# Tuning a nanobody against N-acetylglutamate synthase

The starting design is a 120-residue nanobody (VHH) modelled against N-acetylglutamate synthase from Eubacteriales. All structures and binding outcomes here are computed, not measured.

Target sequence: MYVAYINERIVGCGAISSFWGKEDESILLTIFVLPELHGKGIGQEIIKTLEKDEYFIRAKRIEIPASITACEFYKKMGYDYKDGLIKVDDEGCFRLEKFKEII

Starting design: QVQLQESGGGLVQAGGSLRLSCAASGSDFYLLNVDWDRQAPGKQRELVATIDIYGLIRYADSVKGRFTISRDNAKNTVYLQMNSLKPEDTAVYYCNALIFDRHRGPEHYWGQGTQVTVSS

Predicted starting complex, target first:
Amino acid sequence: MYVAYINERIVGCGAISSFWGKEDESILLTIFVLPELHGKGIGQEIIKTLEKDEYFIRAKRIEIPASITACEFYKKMGYDYKDGLIKVDDEGCFRLEKFKEII
Amino acid sequence: QVQLQESGGGLVQAGGSLRLSCAASGSDFYLLNVDWDRQAPGKQRELVATIDIYGLIRYADSVKGRFTISRDNAKNTVYLQMNSLKPEDTAVYYCNALIFDRHRGPEHYWGQGTQVTVSS
Repeated sequence: MYVAYINERIVGCGAISSFWGKEDESILLTIFVLPELHGKGIGQEIIKTLEKDEYFIRAKRIEIPASITACEFYKKMGYDYKDGLIKVDDEGCFRLEKFKEII
Repeated sequence: QVQLQESGGGLVQAGGSLRLSCAASGSDFYLLNVDWDRQAPGKQRELVATIDIYGLIRYADSVKGRFTISRDNAKNTVYLQMNSLKPEDTAVYYCNALIFDRHRGPEHYWGQGTQVTVSS
């Protein structure tokens, strides 16, 4: 779990984990920014930090569940709809993914 | 300081229904993720259902189709609707929440548990 700060003030958090125990797939989870601080680039900085994590670096594919309002943000960060499907899952979320080459 | 309180447990006949509540109270917090776990006497605690901040839901196979998890963010409350109850569902049910405290950040909180007893 990573915690985001501005001038020692806590403003958000995010996490990354393995995707169901697979060593080459990971998932971004629990991306949260204080609502009054939305639109200030904090979410982008959280994602950039998570993309430096060992779980991101080792993975070929990274998945993120997203609300409908967050999809365009994650697309700007290089994620795209899973399997090319613009589809809400049974939980009411879109699934987006990013692929990496093996390093 | 944030506190979690479970409620809605009790004694019910097999085939009946109960609705559990997990309410977060306090100031300056956001309720992120909530899990319902259960533990029967002499058994390991098991995950029953989970709901995250985006509404992503997962169930244990043993409760799929019978239990429904939901959240009311205005009340900082998560519910577990339990239908078609079986004696095997008898356990103490716990909620575990990941809560974002504005001063301390994200922390895990546990409720005290609520007893569910299903008679045959």

Numbering runs sequentially along each chain rather than following an antibody scheme.

All three binding loops (CDRs) reach the target. In CDR1, Y30 and L32 lie against target F32, and N33 hydrogen-bonds to target T30. In CDR2, I53 also meets target F32, Y54 bonds to the backbone of target I31, and L56, I57 and R58 together cover target P65, E91 and W20. In CDR3, F100 sits on a largely nonpolar patch, R102 pairs with target E36, and P106 rests on target M1, V3 and C13.

Each variant is made from the best design so far, called the incumbent, and compared with it.

## Y30→S and I57→A

In the prediction, the Y30→S, I57→A variant seems to bind far less strongly than the incumbent. Binder Y30 covers target F32, L34 and P35, while I57 leans on target E91. Both replacements shrink the side chain, so lost packing is a plausible cause, but the variant has no reliable pose to confirm it.

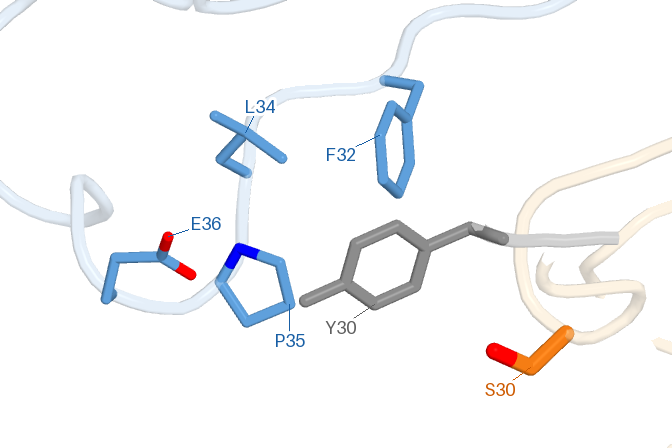
Y30→S laid onto the earlier pose near target F32, L34 and P35, with the old side chain gray, the new one orange and target residues blue. These views use one predicted model apiece and draw its polar contacts as dashes; the description keeps to bonds found in a majority of the models.

## Y54→F and R102→K

The predicted affinity of the Y54→F, R102→K variant comes out behind the incumbent's. Phenylalanine lacks the hydroxyl that lets tyrosine bond to the backbone of target I31. Lysine keeps the charge that pairs with target E36 but has a shorter reach. The new contacts are uncertain, and neither replacement can be blamed alone.

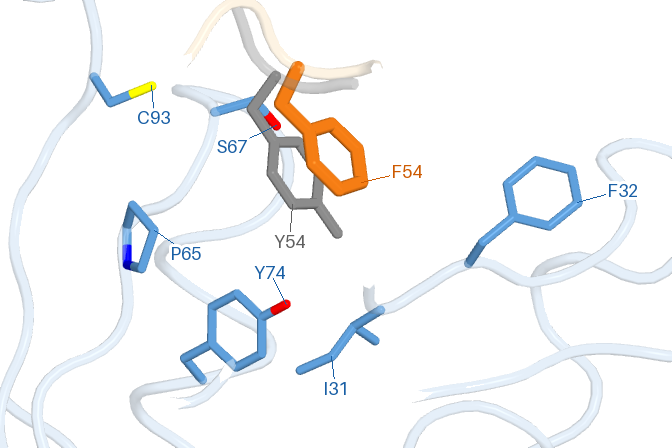
Y54→F beside target I31, F32 and P65.

## Y54→N

With Y54→N in place, the binder is predicted to outperform the incumbent. Where tyrosine bonds to the backbone of target I31, asparagine bonds to the backbone of both T30 and I31 and nestles against them. Binder D52 also gains a bond to the target T30 backbone, while N33 loses its bond to that residue. A compact amide, able to donate and accept hydrogen bonds, probably suits this exposed backbone. Y54→N is carried forward.

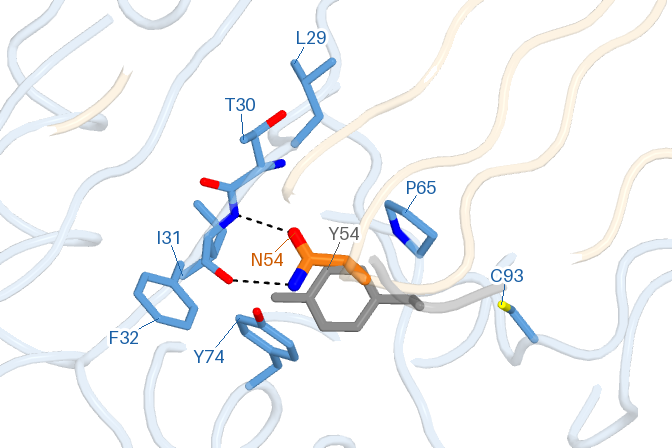
Y54→N beside target T30, I31 and P65.

## L32→Y and R102→K

Applied to the incumbent, L32→Y and R102→K strongly disfavor modelled binding. Binder L32 fits against target T30 and F32, and R102 forms a salt bridge with target E36. Tyrosine may be too bulky for the leucine's place, though with two changes and no dependable pose, that is a guess.

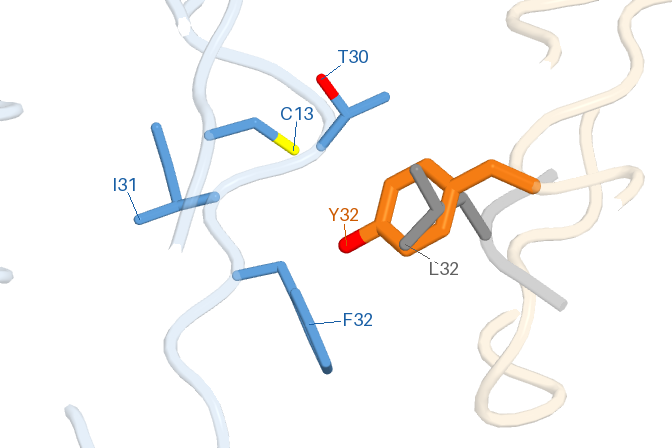
L32→Y near target C13, T30 and F32.

## N54→F and P106→I

The N54→F, P106→I variant appears, as computed, to bind much more weakly than the incumbent. Phenylalanine cannot reproduce the asparagine's side-chain bonds to target T30 and I31. Replacing proline, which touches target V3, may also loosen CDR3. Either could matter, and the variant settles into no clear position.

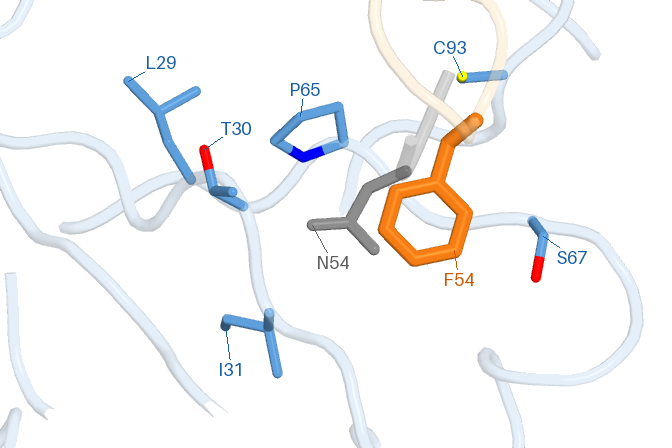
N54→F near target T30, I31 and P65.

## Y30→F

Set against the incumbent, the computed affinity of the Y30→F variant comes out about even. The ring still covers target F32, L34 and P35, and binder R102 adds a contact with target L34. This suggests that the ring does the work and the hydroxyl is dispensable. The incumbent keeps Y30.

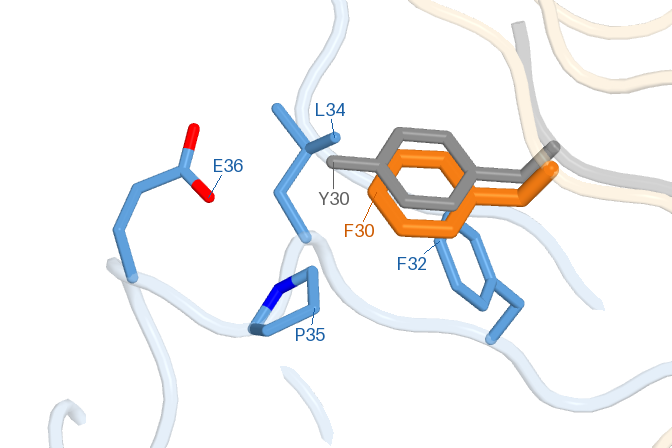
Y30→F beside target F32, L34 and P35.

## L32→F and G105→R

With L32→F and G105→R, the binder is expected to underperform the incumbent by a wide margin. A ring replaces the leucine lying on target T30 and F32, and a long, charged side chain replaces a CDR3 glycine that only grazes target I10. Crowding is possible at either site, but no trustworthy pose emerges.

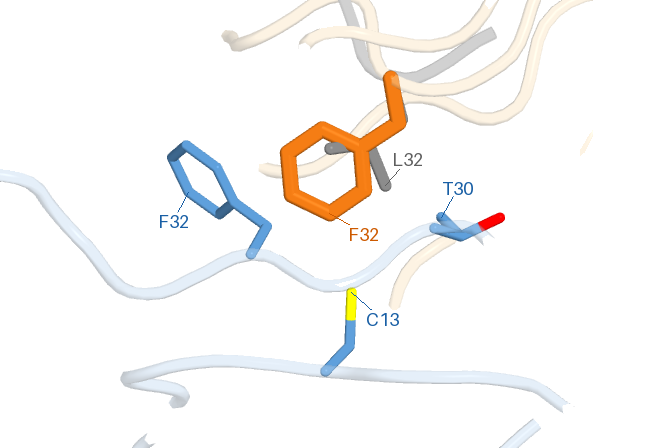
L32→F near target C13, T30 and F32.

## N54→L

Applied alone, N54→L disfavors predicted binding relative to the incumbent. Leucine touches target A66 but gives up the backbone bonds to target T30 and I31, and binder D52 loses its bond too. Binder N33 regains target T30 and P106 regains target C13, apparently without making up the difference. Because leucine and asparagine are similar in size, polarity is probably what matters here.

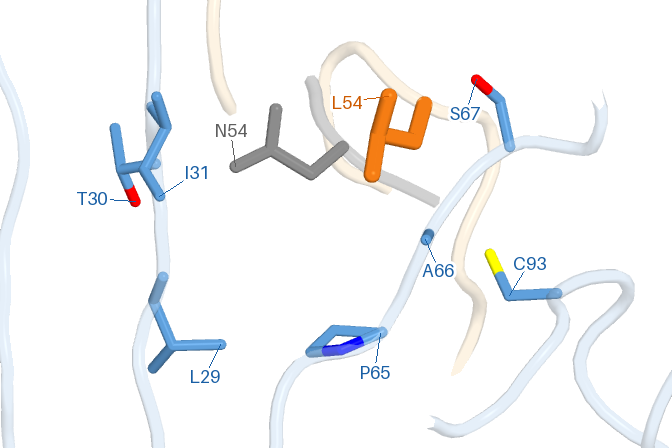
N54→L among target T30, I31 and A66.

## L56→R

In the model, the L56→R variant seems to bind about as strongly as the incumbent. Leucine contacts target I27 and L29, whereas arginine lies along target L29, P65 and C93 and forms a salt bridge with E91. Other contacts appear too, but the new charge sits near target R95, and binder D52 and N54 lose their bonds to target T30. Gains and losses may cancel, and L56 stays.

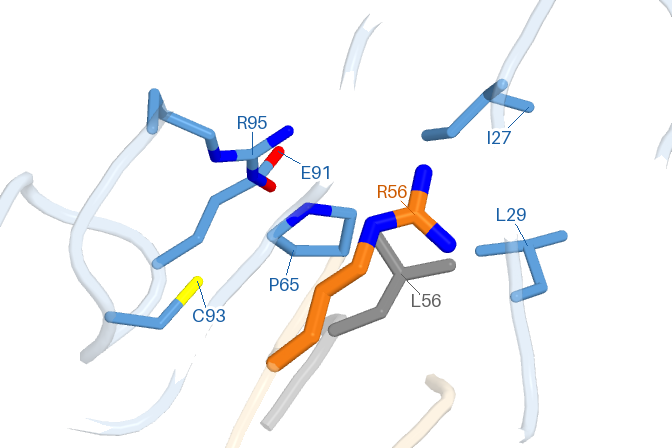
L56→R near target L29, E91 and R95.

## L32→H and P106→L

The modelled affinity of the L32→H, P106→L variant falls far behind the incumbent's. Histidine brings a polar ring to where leucine meets target T30 and F32, and CDR3 loses its rigid proline beside target V3. Without a credible pose, contacts cannot show which change is responsible.

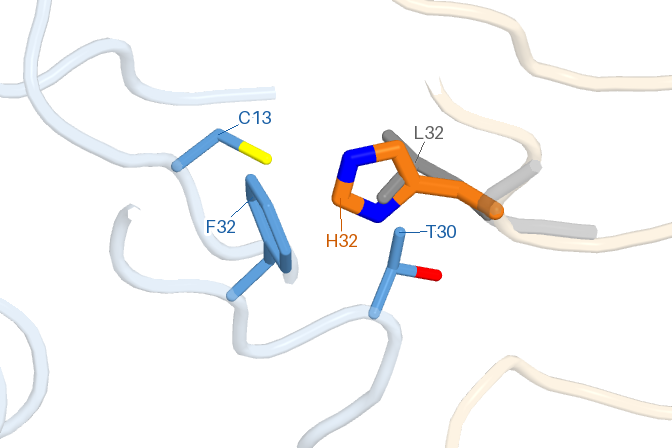
L32→H laid onto the earlier pose near target C13, T30 and F32.

## Y30→D and F100→Y

Carrying Y30→D and F100→Y, the binder is predicted to fall well short of the incumbent. Aspartate puts a charge where a ring covers target F32, L34 and P35. Tyrosine adds a hydroxyl where F100 meets target I10, G12, C13, F32 and L34. Burying polar groups without partners is costly, which may explain the loss, although the variant's placement is unresolved.

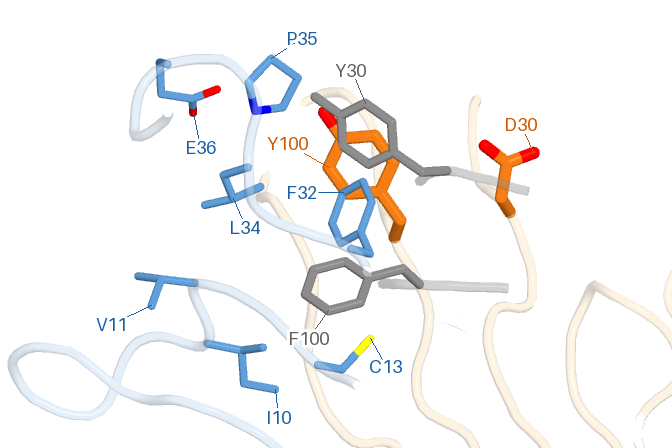
F100→Y and Y30→D near target I10, C13, F32, L34 and P35.

## I53→M and F100→L

Introduced together, I53→M and F100→L leave computed binding far weaker than the incumbent's. Both original residues touch target F32, and F100 also spans the strand from target I10 to C13. The replacements remain hydrophobic, so shape probably matters as well, but there is no firm pose to inspect.

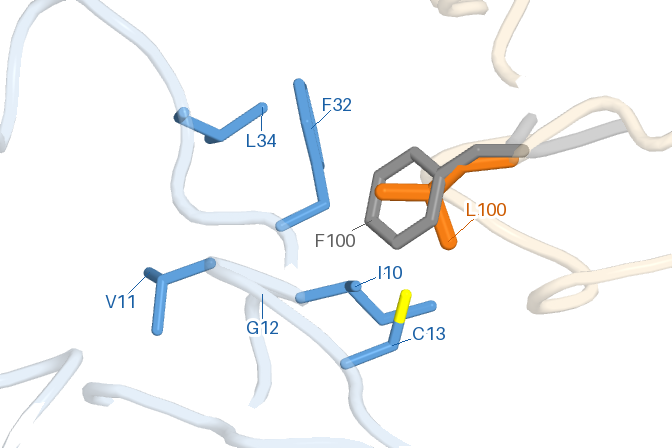
F100→L near target I10, C13, F32 and L34.

## I53→L and L98→Y

The I53→L, L98→Y variant is predicted to bind far less strongly than the incumbent. Position 53 still contacts target F32. In CDR3, L98 only brushes target M1 and T30, while tyrosine rests on M1. Binder D52 and N54 lose their bonds to target T30, but L56→R loses these without a net penalty, so the contacts do not explain so large a drop.

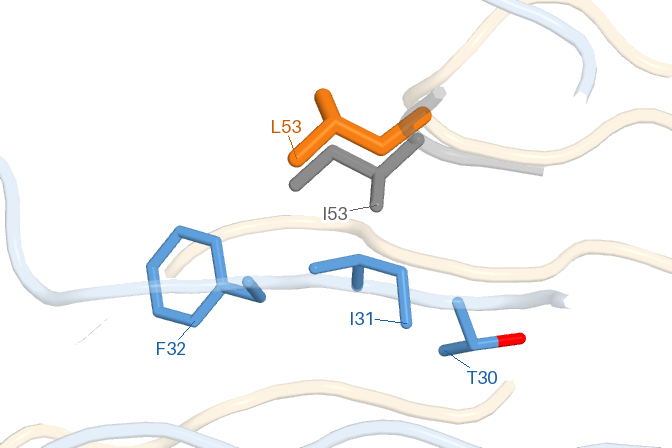
I53→L beside target T30, I31 and F32.

## D52→L

The expected affinity of the D52→L variant is roughly level with the incumbent's. This CDR2 position trades a bond to the target T30 backbone for a glancing contact with target L29. Its neighbors adjust: binder N54 switches a bond from target T30 to P65, N33 bonds to target T30, and I57 bonds to target E91. The aspartate appears replaceable, but leucine is not adopted.

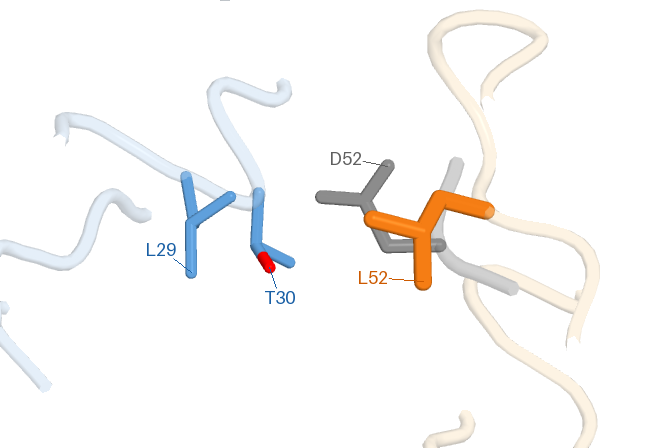
D52→L beside target L29 and T30.

## Y30→R and P106→D

With Y30→R and P106→D in place, the modelled binder greatly underperforms the incumbent. Both put charge where the incumbent meets nonpolar surface: target F32, L34 and P35 for the first, and target V3 for the second. That mismatch is a likely cause, though no convincing pose is found.

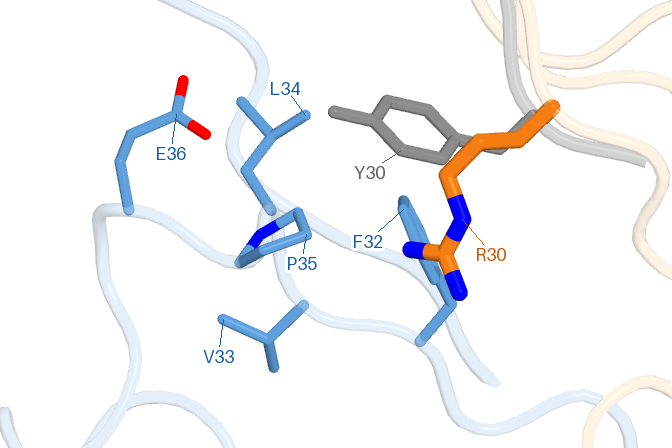
Y30→R laid onto the earlier pose near target F32, L34 and P35.

## N33→D and D52→W

Applied to the incumbent, N33→D and D52→W favor predicted binding. Binder N33 has no steady contact in that design, whereas aspartate bonds to target T30 and sits against it. Tryptophan gives up the backbone bond of D52 to cover target W20 and L29. Binder N54 exchanges its bonds to target T30 and I31 for one to the P65 backbone, and binder P106 picks up target C13.

A broad ring on nonpolar surface and a polar partner for target T30 may both help, but their shares cannot be separated. Both replacements are carried forward.

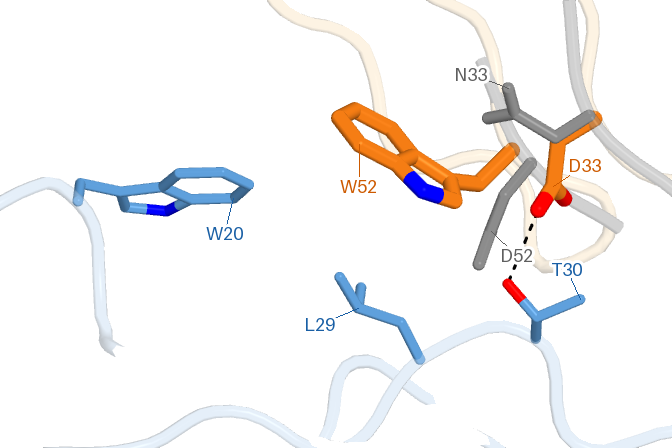
D52→W and N33→D beside target W20, L29 and T30.

## Y30→F alongside D33 and W52

In this new setting, the Y30→F variant seems by prediction to bind about as well as the incumbent. Either ring covers target F32, L34 and P35, again suggesting that the hydroxyl adds little. Y30 remains.

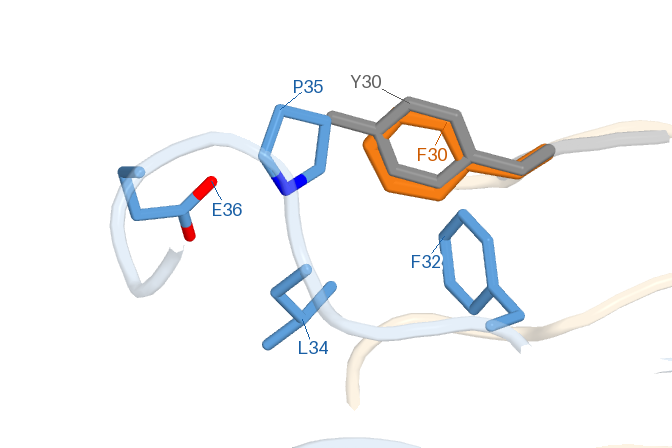
Y30→F near target F32, L34, P35 and E36.

## W52→H and R102→N

The computed affinity of the W52→H, R102→N variant trails the incumbent's. Histidine keeps contact with target L29 but no longer reaches W20. Neutral asparagine loses the salt bridge to target E36 and merely skims I10 and L34. Either loss could account for the result, despite a new contact between binder L98 and target T30.

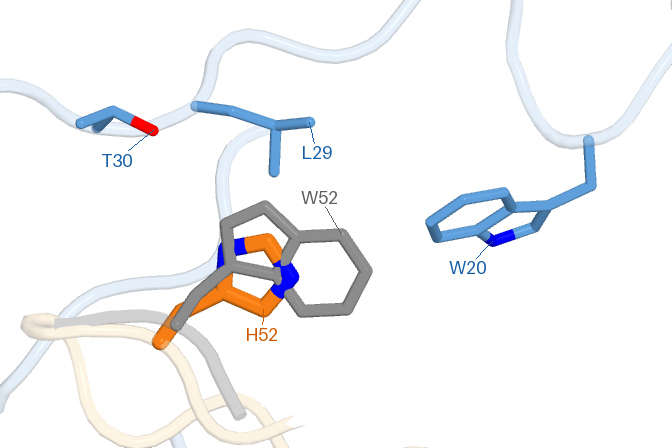
W52→H beside target W20, L29 and T30.

## I57→T and R102→K

With I57→T and R102→K in place, the binder is predicted to outperform the incumbent. Isoleucine hardly reaches target E91, whereas threonine forms a backbone-to-backbone hydrogen bond with it, so any side-chain effect is probably indirect. Lysine retains the contact with target L34 and the salt bridge to E36, without arginine's close approach to the positive target R9.

Reduced repulsion may help, although neither change is isolated. The result also hints that the earlier losses involving R102→K owe more to the accompanying replacements. Both changes are kept.

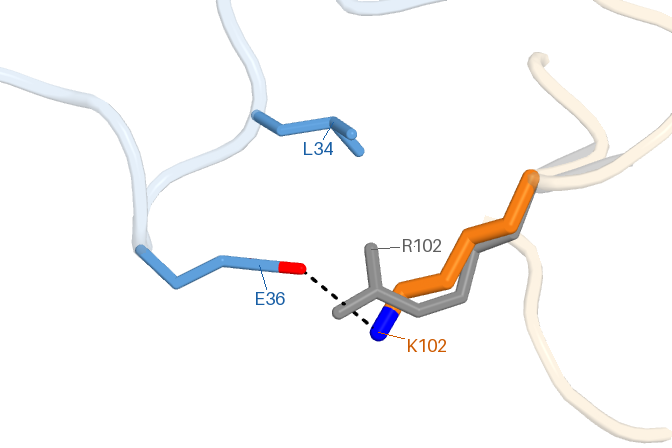
R102→K beside target L34 and E36.

## The resulting design

The best design overall combines N33→D, D52→W, Y54→N, I57→T and R102→K. It is predicted to bind far better than the starting design, and its interface is modelled with confidence.

Final sequence: QVQLQESGGGLVQAGGSLRLSCAASGSDFYLLDVDWDRQAPGKQRELVATIWINGLTRYADSVKGRFTISRDNAKNTVYLQMNSLKPEDTAVYYCNALIFDKHRGPEHYWGQGTQVTVSS

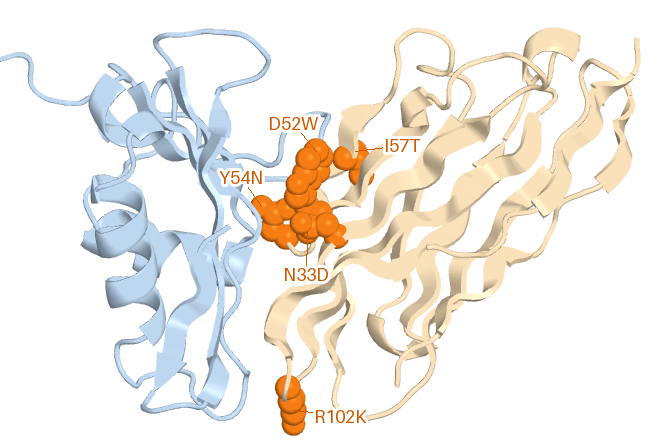
The final complex, with the target pale blue, the binder pale orange and the side chains that differ from the start as orange spheres.

## What this target wants from a binder

The predictions favor a nonpolar core around target F32 and L34, built from binder Y30, L32, I53 and F100, with P106 on target V3 and C13. Position 30 accepts tyrosine or phenylalanine. Every variant altering the other four fares far worse in the model, though each carries two replacements.

Around that core, the predictions favor a small hydrogen-bonding side chain at binder position 54 facing target backbone, and tryptophan at 52 over target W20 and L29, paired with aspartate at 33 for target T30. They also favor lysine at 102 opposite target E36, together with threonine at 57. In the final model, binder L56, T57 and R58 all engage target E91, the arginine through a salt bridge.

The same predictions argue against a purely hydrophobic residue at 54 and, on the evidence of paired changes, against rings at 32, small or charged residues at 30, and replacing F100 or P106. An added salt bridge or hydrogen bond need not improve predicted affinity when neighboring contacts are lost in exchange.